Editing a minibinder against RimI

The target is ribosomal protein S18 acetylase RimI from Peptococcus.

Target sequence: METSEKITIREAQPSDMDFIYDLIYQLAIHEERPEDFTADKGHLADLIFTRQMAQVRLAFLNDKPMAFMLYYPVVSTFSGHLNYYVEDLFVLPAGRRYGIGKRMLTSLRDEPGIEGLKWTCLTDNEEGLTFHHAIGGQQGLACYPFYLNRSEDDGSAQ

Starting binder: MSGLTAEELRRMYERLRQKAVDAIRASRDPGGSPAERERQRELARYYEDEMAEITVALWEYLV

The two are predicted to dock like this:
Amino acid sequence: METSEKITIREAQPSDMDFIYDLIYQLAIHEERPEDFTADKGHLADLIFTRQMAQVRLAFLNDKPMAFMLYYPVVSTFSGHLNYYVEDLFVLPAGRRYGIGKRMLTSLRDEPGIEGLKWTCLTDNEEGLTFHHAIGGQQGLACYPFYLNRSEDDGSAQ
Amino acid sequence: MSGLTAEELRRMYERLRQKAVDAIRASRDPGGSPAERERQRELARYYEDEMAEITVALWEYLV
Repeated sequence: METSEKITIREAQPSDMDFIYDLIYQLAIHEERPEDFTADKGHLADLIFTRQMAQVRLAFLNDKPMAFMLYYPVVSTFSGHLNYYVEDLFVLPAGRRYGIGKRMLTSLRDEPGIEGLKWTCLTDNEEGLTFHHAIGGQQGLACYPFYLNRSEDDGSAQ
Repeated sequence: MSGLTAEELRRMYERLRQKAVDAIRASRDPGGSPAERERQRELARYYEDEMAEITVALWEYLV
């Protein structure tokens, strides 16, 4: 009987969408904000697979699915180089402590043609911050996120 | 391998998902004691772990 781990990573396919959607919901539950996850599955699949506005990779441990990472290209205007922003990285409990999260990040970082990866982590997420530093992430400058949402109140009619 | 169908696993997943959501909401209820709120957070983590197990089991029906 083999006891060694085998981690594999591949691009997601449209047939993976149920798994991806379930993991995004589980991520929202893990972050204790499930009410924030309101995305329609079909619309999200369209953004990922048809319009290709984001990419998803899946990770497997001994051929069992354990993780997903959603990311999209961003431009560094000061360096003139391509980076990726990592929107989500989530590893299922059974896949933790095998270095899957680090492996997914480093394999993307090492792709030819990119300068590096960018992401954010909530300031009170001590476990997340510990992980990000442990894998060699460098904390950038503090900044506030800003949002300008579409108005729901159309009373102006203008 | 429990011998459950994909439909049975999906129903179990959705029930656990709702229980996790309910536990998170209860963990923020200002009417609950600190101990009760912590118990609800522990329940939410338990339901999350169960959901993850079912997600892996459901994968067998995709491939």

All structures and changes in binding described here are predictions, not measurements.

Problem: In the binder's first helix, R10 forms a salt bridge with target D22, and I24 packs against target I29, E32 and P34. What does R10Q/I24R do?

Solution: The variant ranks far lower, and the model cannot place it reliably. Glutamine gives up the charge pairing and arginine brings charge into a largely nonpolar contact, so either could be responsible. The starting design remains the current lead.

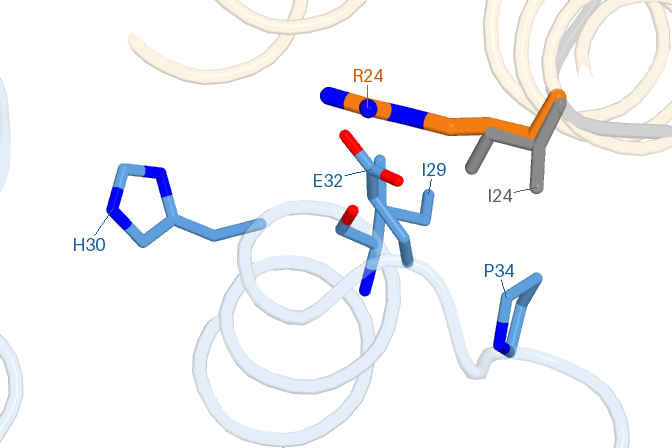
I24R near target I29, H30, E32 and P34, overlaid on the earlier pose, with the old side chain gray, the new one orange and target residues blue. In every panel, a dashed line is a polar contact in that particular model; the text goes by what most predictions agree on, which may be fewer bonds.

Problem: In the second helix, R41 grazes target E32, while T55 packs on target F19 and hydrogen-bonds to Q26. How does R41N/T55N fare?

Solution: It is far less likely to bind, by the model, and is dropped. No dependable pose emerges. Asparagine may suit the aromatic F19 poorly, but the edits are not tested separately.

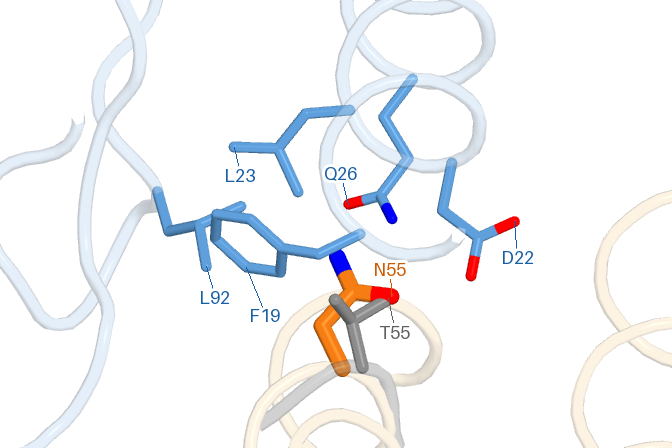
T55N overlaid on the earlier pose, near target F19, D22, L23 and Q26.

Problem: Binder E48 packs on target I29 and H30 and hydrogen-bonds to H30, while W59 lies against target F19, F60 and P65. What follows from E48H/W59M?

Solution: The pair underperforms badly in silico and is discarded. H48 hydrogen-bonds to Q26 instead of H30, and binder A52 loses target P93. M59 keeps the tryptophan's neighbors, but probably covers this hydrophobic patch less fully than a broad ring.

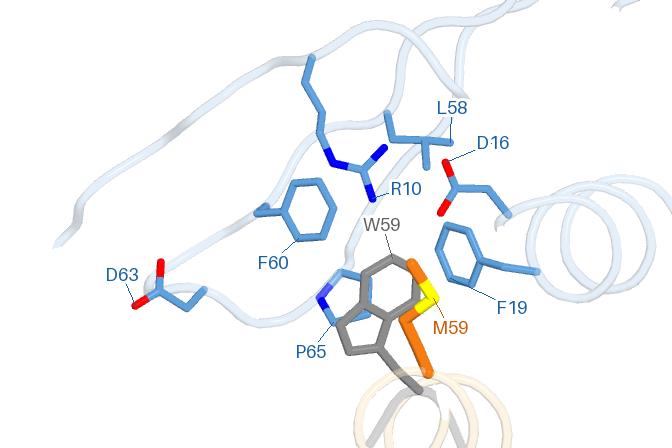
W59M beside target F19, F60 and P65.

Problem: Binder A52 rests on target P93, one turn from E48 and its bond to target H30. What about E48V/A52R?

Solution: This ranks far lower and is not kept. V48 packs on target Q26 and I29 but leaves H30, and R52 reaches target F90 and L92. Binder Y13 loses its bond to the D22 backbone and I24 loses I29, suggesting that the bulky arginine may shift the binder.

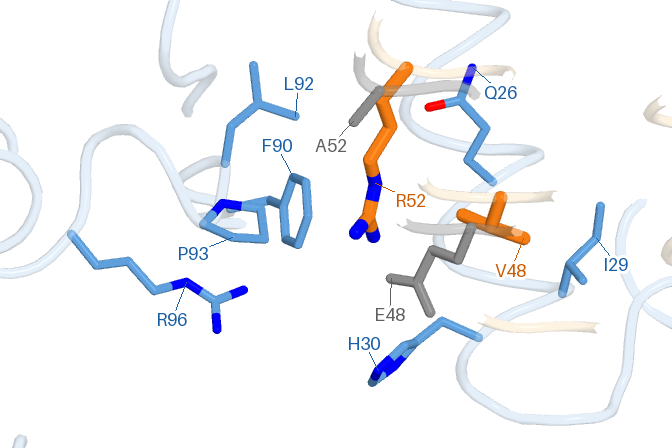
E48V/A52R among target Q26, I29, H30, F90, L92 and P93.

Problem: Binder R17 packs on and hydrogen-bonds to target Y25, E48 holds target H30, V56 packs on target K64, and E60 forms a salt bridge with that lysine. How does R17N/E48D/V56F/E60V compare?

Solution: By the model it is much less likely to bind, so the current lead stands. The pose is too uncertain to interpret. Shorter side chains at 17 and 48, added bulk at 56 and lost charge at 60 are all plausible causes.

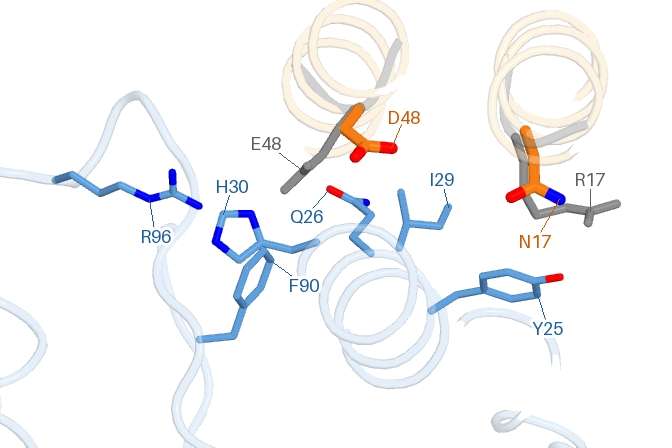
E48D and R17N overlaid on the earlier pose, near target Y25, Q26, I29 and H30.

Problem: Binder R17 lies on target Y25 and hydrogen-bonds to it, whereas A44 has no consistent partner. What does R17K/A44L do?

Solution: It ranks higher and becomes the current lead. K17 still packs on Y25, without the hydrogen bond. L44 and binder R28 now pack on target E32, binder R41 forms a salt bridge with it, and E48 bonds to the H30 backbone. A firmer hold around E32 may outweigh the loss of R28's salt bridge to target E35 and binder M51's contact with I29.

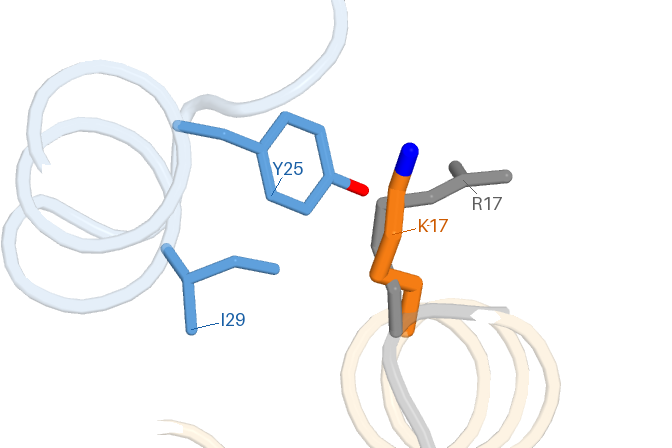
R17K beside target Y25 and I29.

Problem: Binder A35 makes no lasting contact, and D49 only brushes target P93. Does A35G/D49T matter?

Solution: It ranks about level and is not adopted. G35 stays clear of the target and T49 still just brushes P93, consistent with both being peripheral. Binder E48 loses its bond to the H30 backbone at no evident cost.

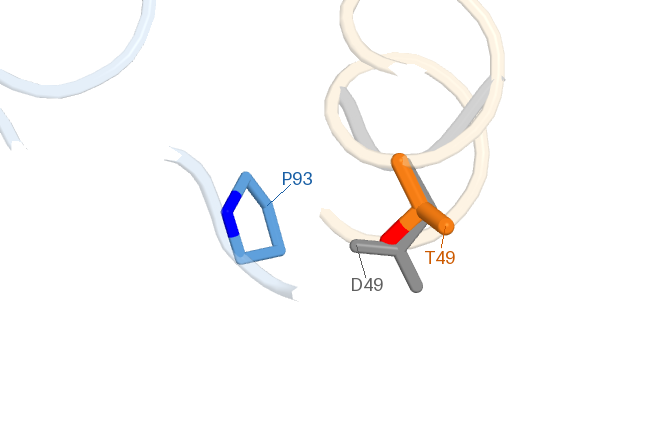
D49T beside target P93.

Problem: Binder E48 packs on target I29 and hydrogen-bonds to the side chain and backbone of H30, while V63, at the chain's end, has no steady partner. What comes of E48K/V63Q?

Solution: The variant outperforms the current lead in silico and replaces it. K48 packs on I29 and H30 and bonds to H30, while Q63 stays free. Binder W59 gains a hydrogen bond to target D16 and E60 pairs with K64 again, though L44 loses its packing on E32. Lysine's long stem and polar tip may suit this spot, but neither edit can be credited alone.

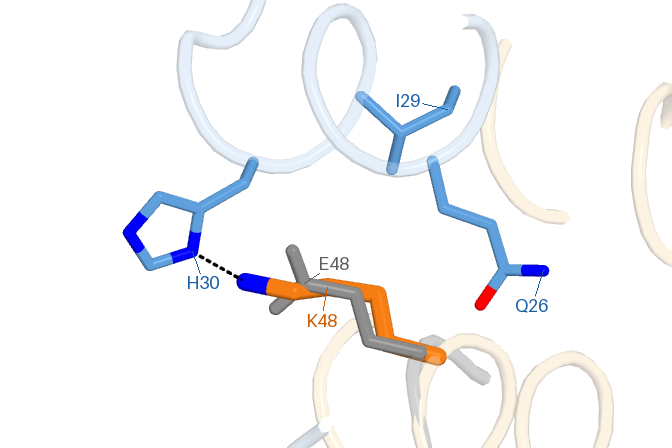
E48K beside target Q26, I29 and H30.

Problem: Binder A52 packs on target L92 and P93, and T55 on target F19 and L23. Both hydrogen-bond to Q26, A52 through its backbone. How does A52G/T55S fare?

Solution: It is about as likely to bind, by the model, and is set aside. G52 loses its packing, S55 loses L23, and binder K48 loses its bond to H30. The bonds to Q26 survive and binder V56 gains target K64, which may explain the tolerance.

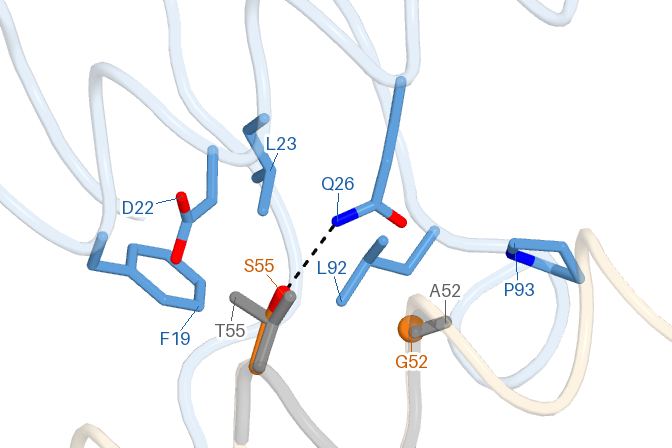
T55S and A52G near target F19, L23, Q26, L92 and P93.

Problem: Binder Q18 and A26 have no regular target contact, D49 skims target P93, and T55 engages target F19, L23 and Q26. What does Q18P/A26R/D49T/T55S do?

Solution: It ranks higher, and all four edits enter the current lead. S55 gives up L23 but keeps F19 and bonds to both D22 and Q26. The other new residues make no steady contact. The added bond may help, but T55S and D49T each appeared in a neutral trial, and proline usually strains a helix, so the contacts do not fully explain the gain.

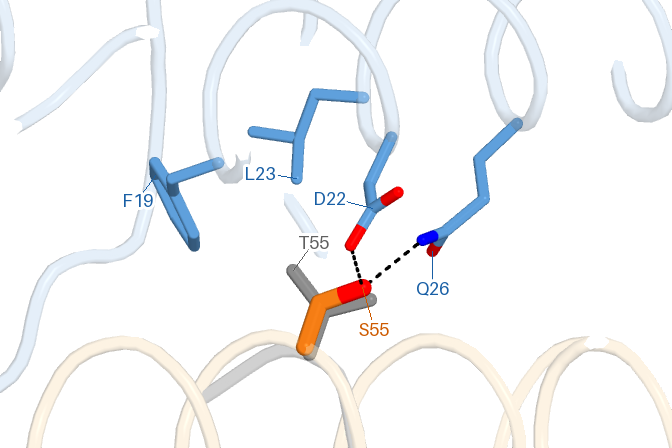
T55S among target F19, D22, L23 and Q26.

Problem: Binder L44 now only grazes target I29 and E32, and E60 pairs with target K64. What is the effect of L44Y/E60L?

Solution: It underperforms by a wide margin in silico and is dropped. Y44 packs on I29 and bonds to its backbone, but binder A20 and I24 lose I29, and I24 also loses P34. The ring may displace the first helix. L60 touches K64 but cannot pair with its charge.

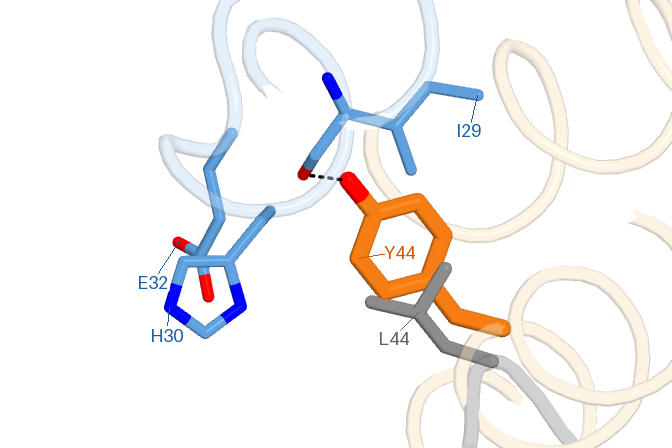
L44Y near target I29, H30 and E32.

Problem: Binder S55 packs on target F19 and bonds to D22 and Q26, while L44 sits at the edge of target I29 and E32. What about L44F/S55V?

Solution: The model finds it far less likely to bind, and the current lead stays. F44 packs on I29 and E32, and again binder A20 and I24 lose I29. V55 packs on F19 and D22 but has no hydroxyl for hydrogen bonding, and binder M51 loses Q26. Both edits may contribute.

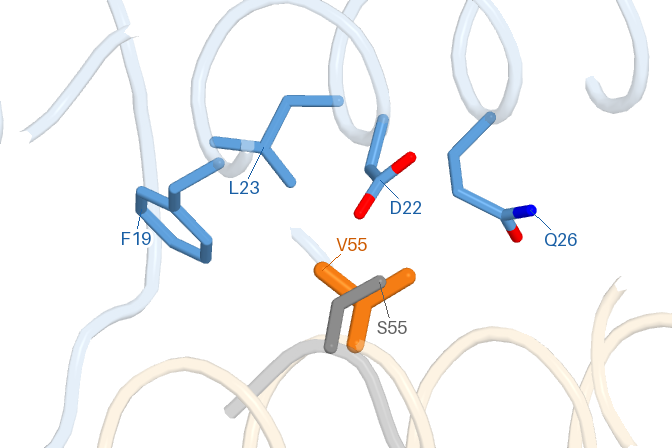
S55V among target F19, D22, L23 and Q26.

Problem: With binder L44 still skimming target I29 and E32, and S55 bonded to target D22 and Q26, how does L44Y/S55H compare?

Solution: It ranks far lower and is discarded. H55 packs on F19, D22 and L23 without the serine's bonds, and binder E14 comes close to the like-charged D22. Y44 bonds to the I29 backbone. Every aromatic tried at 44 coincides with A20 and I24 leaving I29, which suggests crowding, though each comes with another edit.

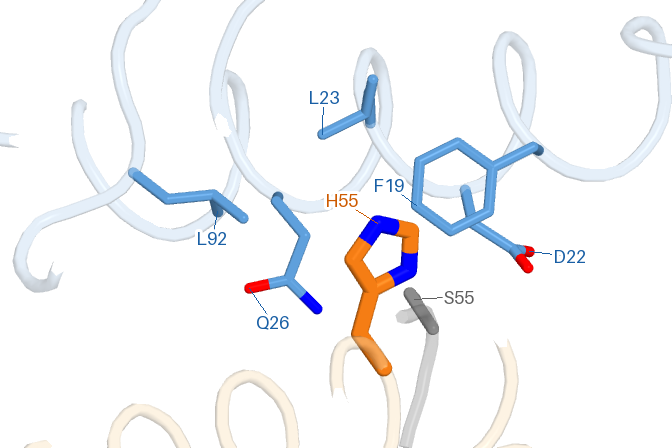
S55H near target F19, D22, L23, Q26 and L92.

Problem: Binder Y13 packs on target D22 and bonds to its backbone and to Q26, while M51 packs on target Y25 and Q26. What does Y13H/M51Y do?

Solution: It underperforms in silico and is not kept. Y51 adds packing and a hydrogen bond to D22, but H13 hardly reaches that residue. Binder R10 loses its salt bridge, A20 loses I29, and A52 loses its bond to Q26. The new tyrosine apparently cannot replace the network around the old one.

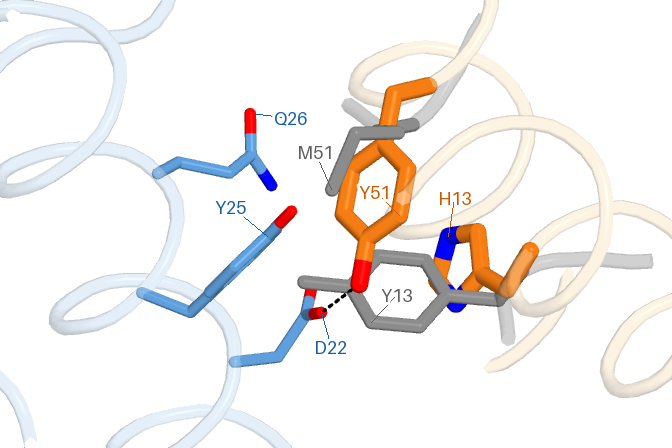
M51Y and Y13H beside target D22, Y25 and Q26.

Problem: Binder K17 packs on target Y25, V21 packs on target P34, R28 holds target E32 by packing, a salt bridge and a backbone bond, and R41 has no steady partner. How does K17E/V21A/R28M/R41H fare?

Solution: It is much less likely to bind, by the model, and is dropped. E17 stays on Y25 and H41 stays free, but A21 only skims the target and M28 keeps just the packing on E32. Weaker anchoring and lost positive charge near an acidic surface are plausible reasons.

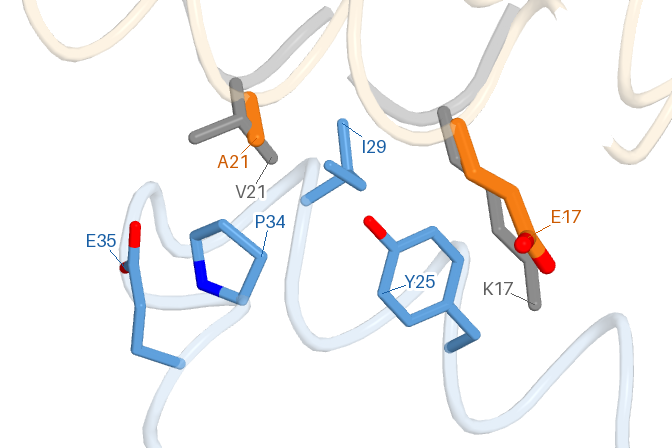
V21A and K17E near target Y25, I29, P34 and E35.

Problem: Binder V21 rests on target P34, and K48 packs on target I29 and H30 and bonds to H30. What follows from V21E/K48E?

Solution: It ranks about the same, leaving the current lead in place. E21 keeps P34 and bonds to target Y25, while E48 keeps the lysine's contacts and adds a bond to the H30 backbone. Reach may matter more than charge at 48, although V21E could mask a difference.

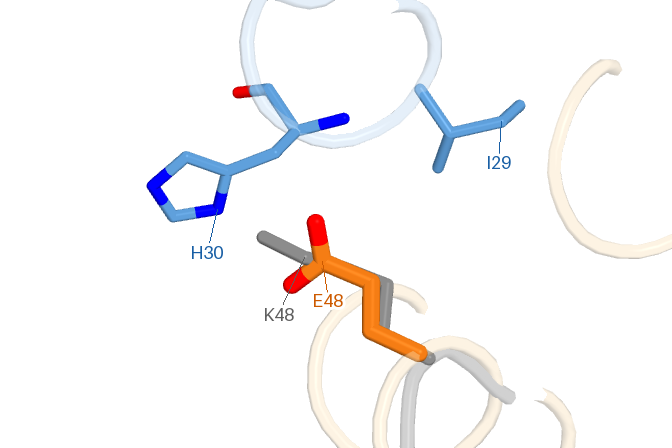
K48E beside target I29 and H30.

The best design comes from the tenth trial. It carries R17K/Q18P/A26R/A44L/E48K/D49T/T55S/V63Q and ranks far higher than the start, with a confidently predicted interface.

Final binder: MSGLTAEELRRMYERLKPKAVDAIRRSRDPGGSPAERERQRELLRYYKTEMAEISVALWEYLQ

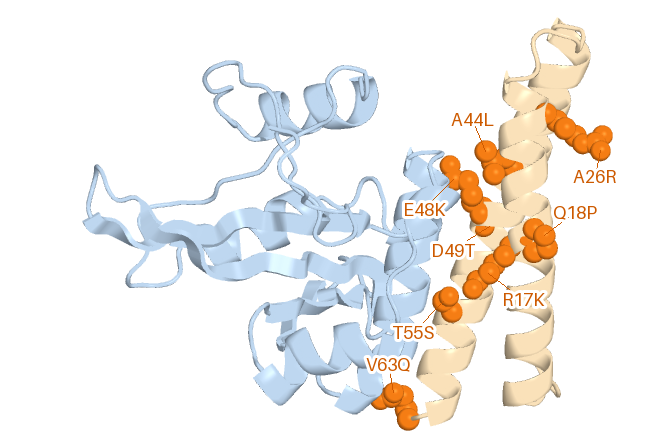
The final complex, with the target pale blue, the binder pale orange and side chains that differ from the start as orange spheres.

The predictions favor a binder that combines nonpolar packing with well-placed polar groups, though these lessons all rest on combined edits. In its first helix, they favor arginine at 10 and tyrosine at 13 for target D22 and Q26, and a long side chain such as lysine at 17 across Y25. Nonpolar A20 and I24 cover target I29, position 21 needs enough reach for P34, and arginine at 28 holds E32.

In the second helix, they favor leucine at 44, lysine or glutamate at 48 for target I29 and H30, methionine at 51 against Y25 and Q26, and a small residue at 52. Serine or threonine at 55 bonds to target Q26, tryptophan at 59 covers F19, F60 and P65, and glutamate at 60 pairs with K64. The changes to avoid, by the model, are aromatics at 44, arginine at 24 or 52, losing the hydroxyl at 55, and removing the charges that face target D22, E32 and K64.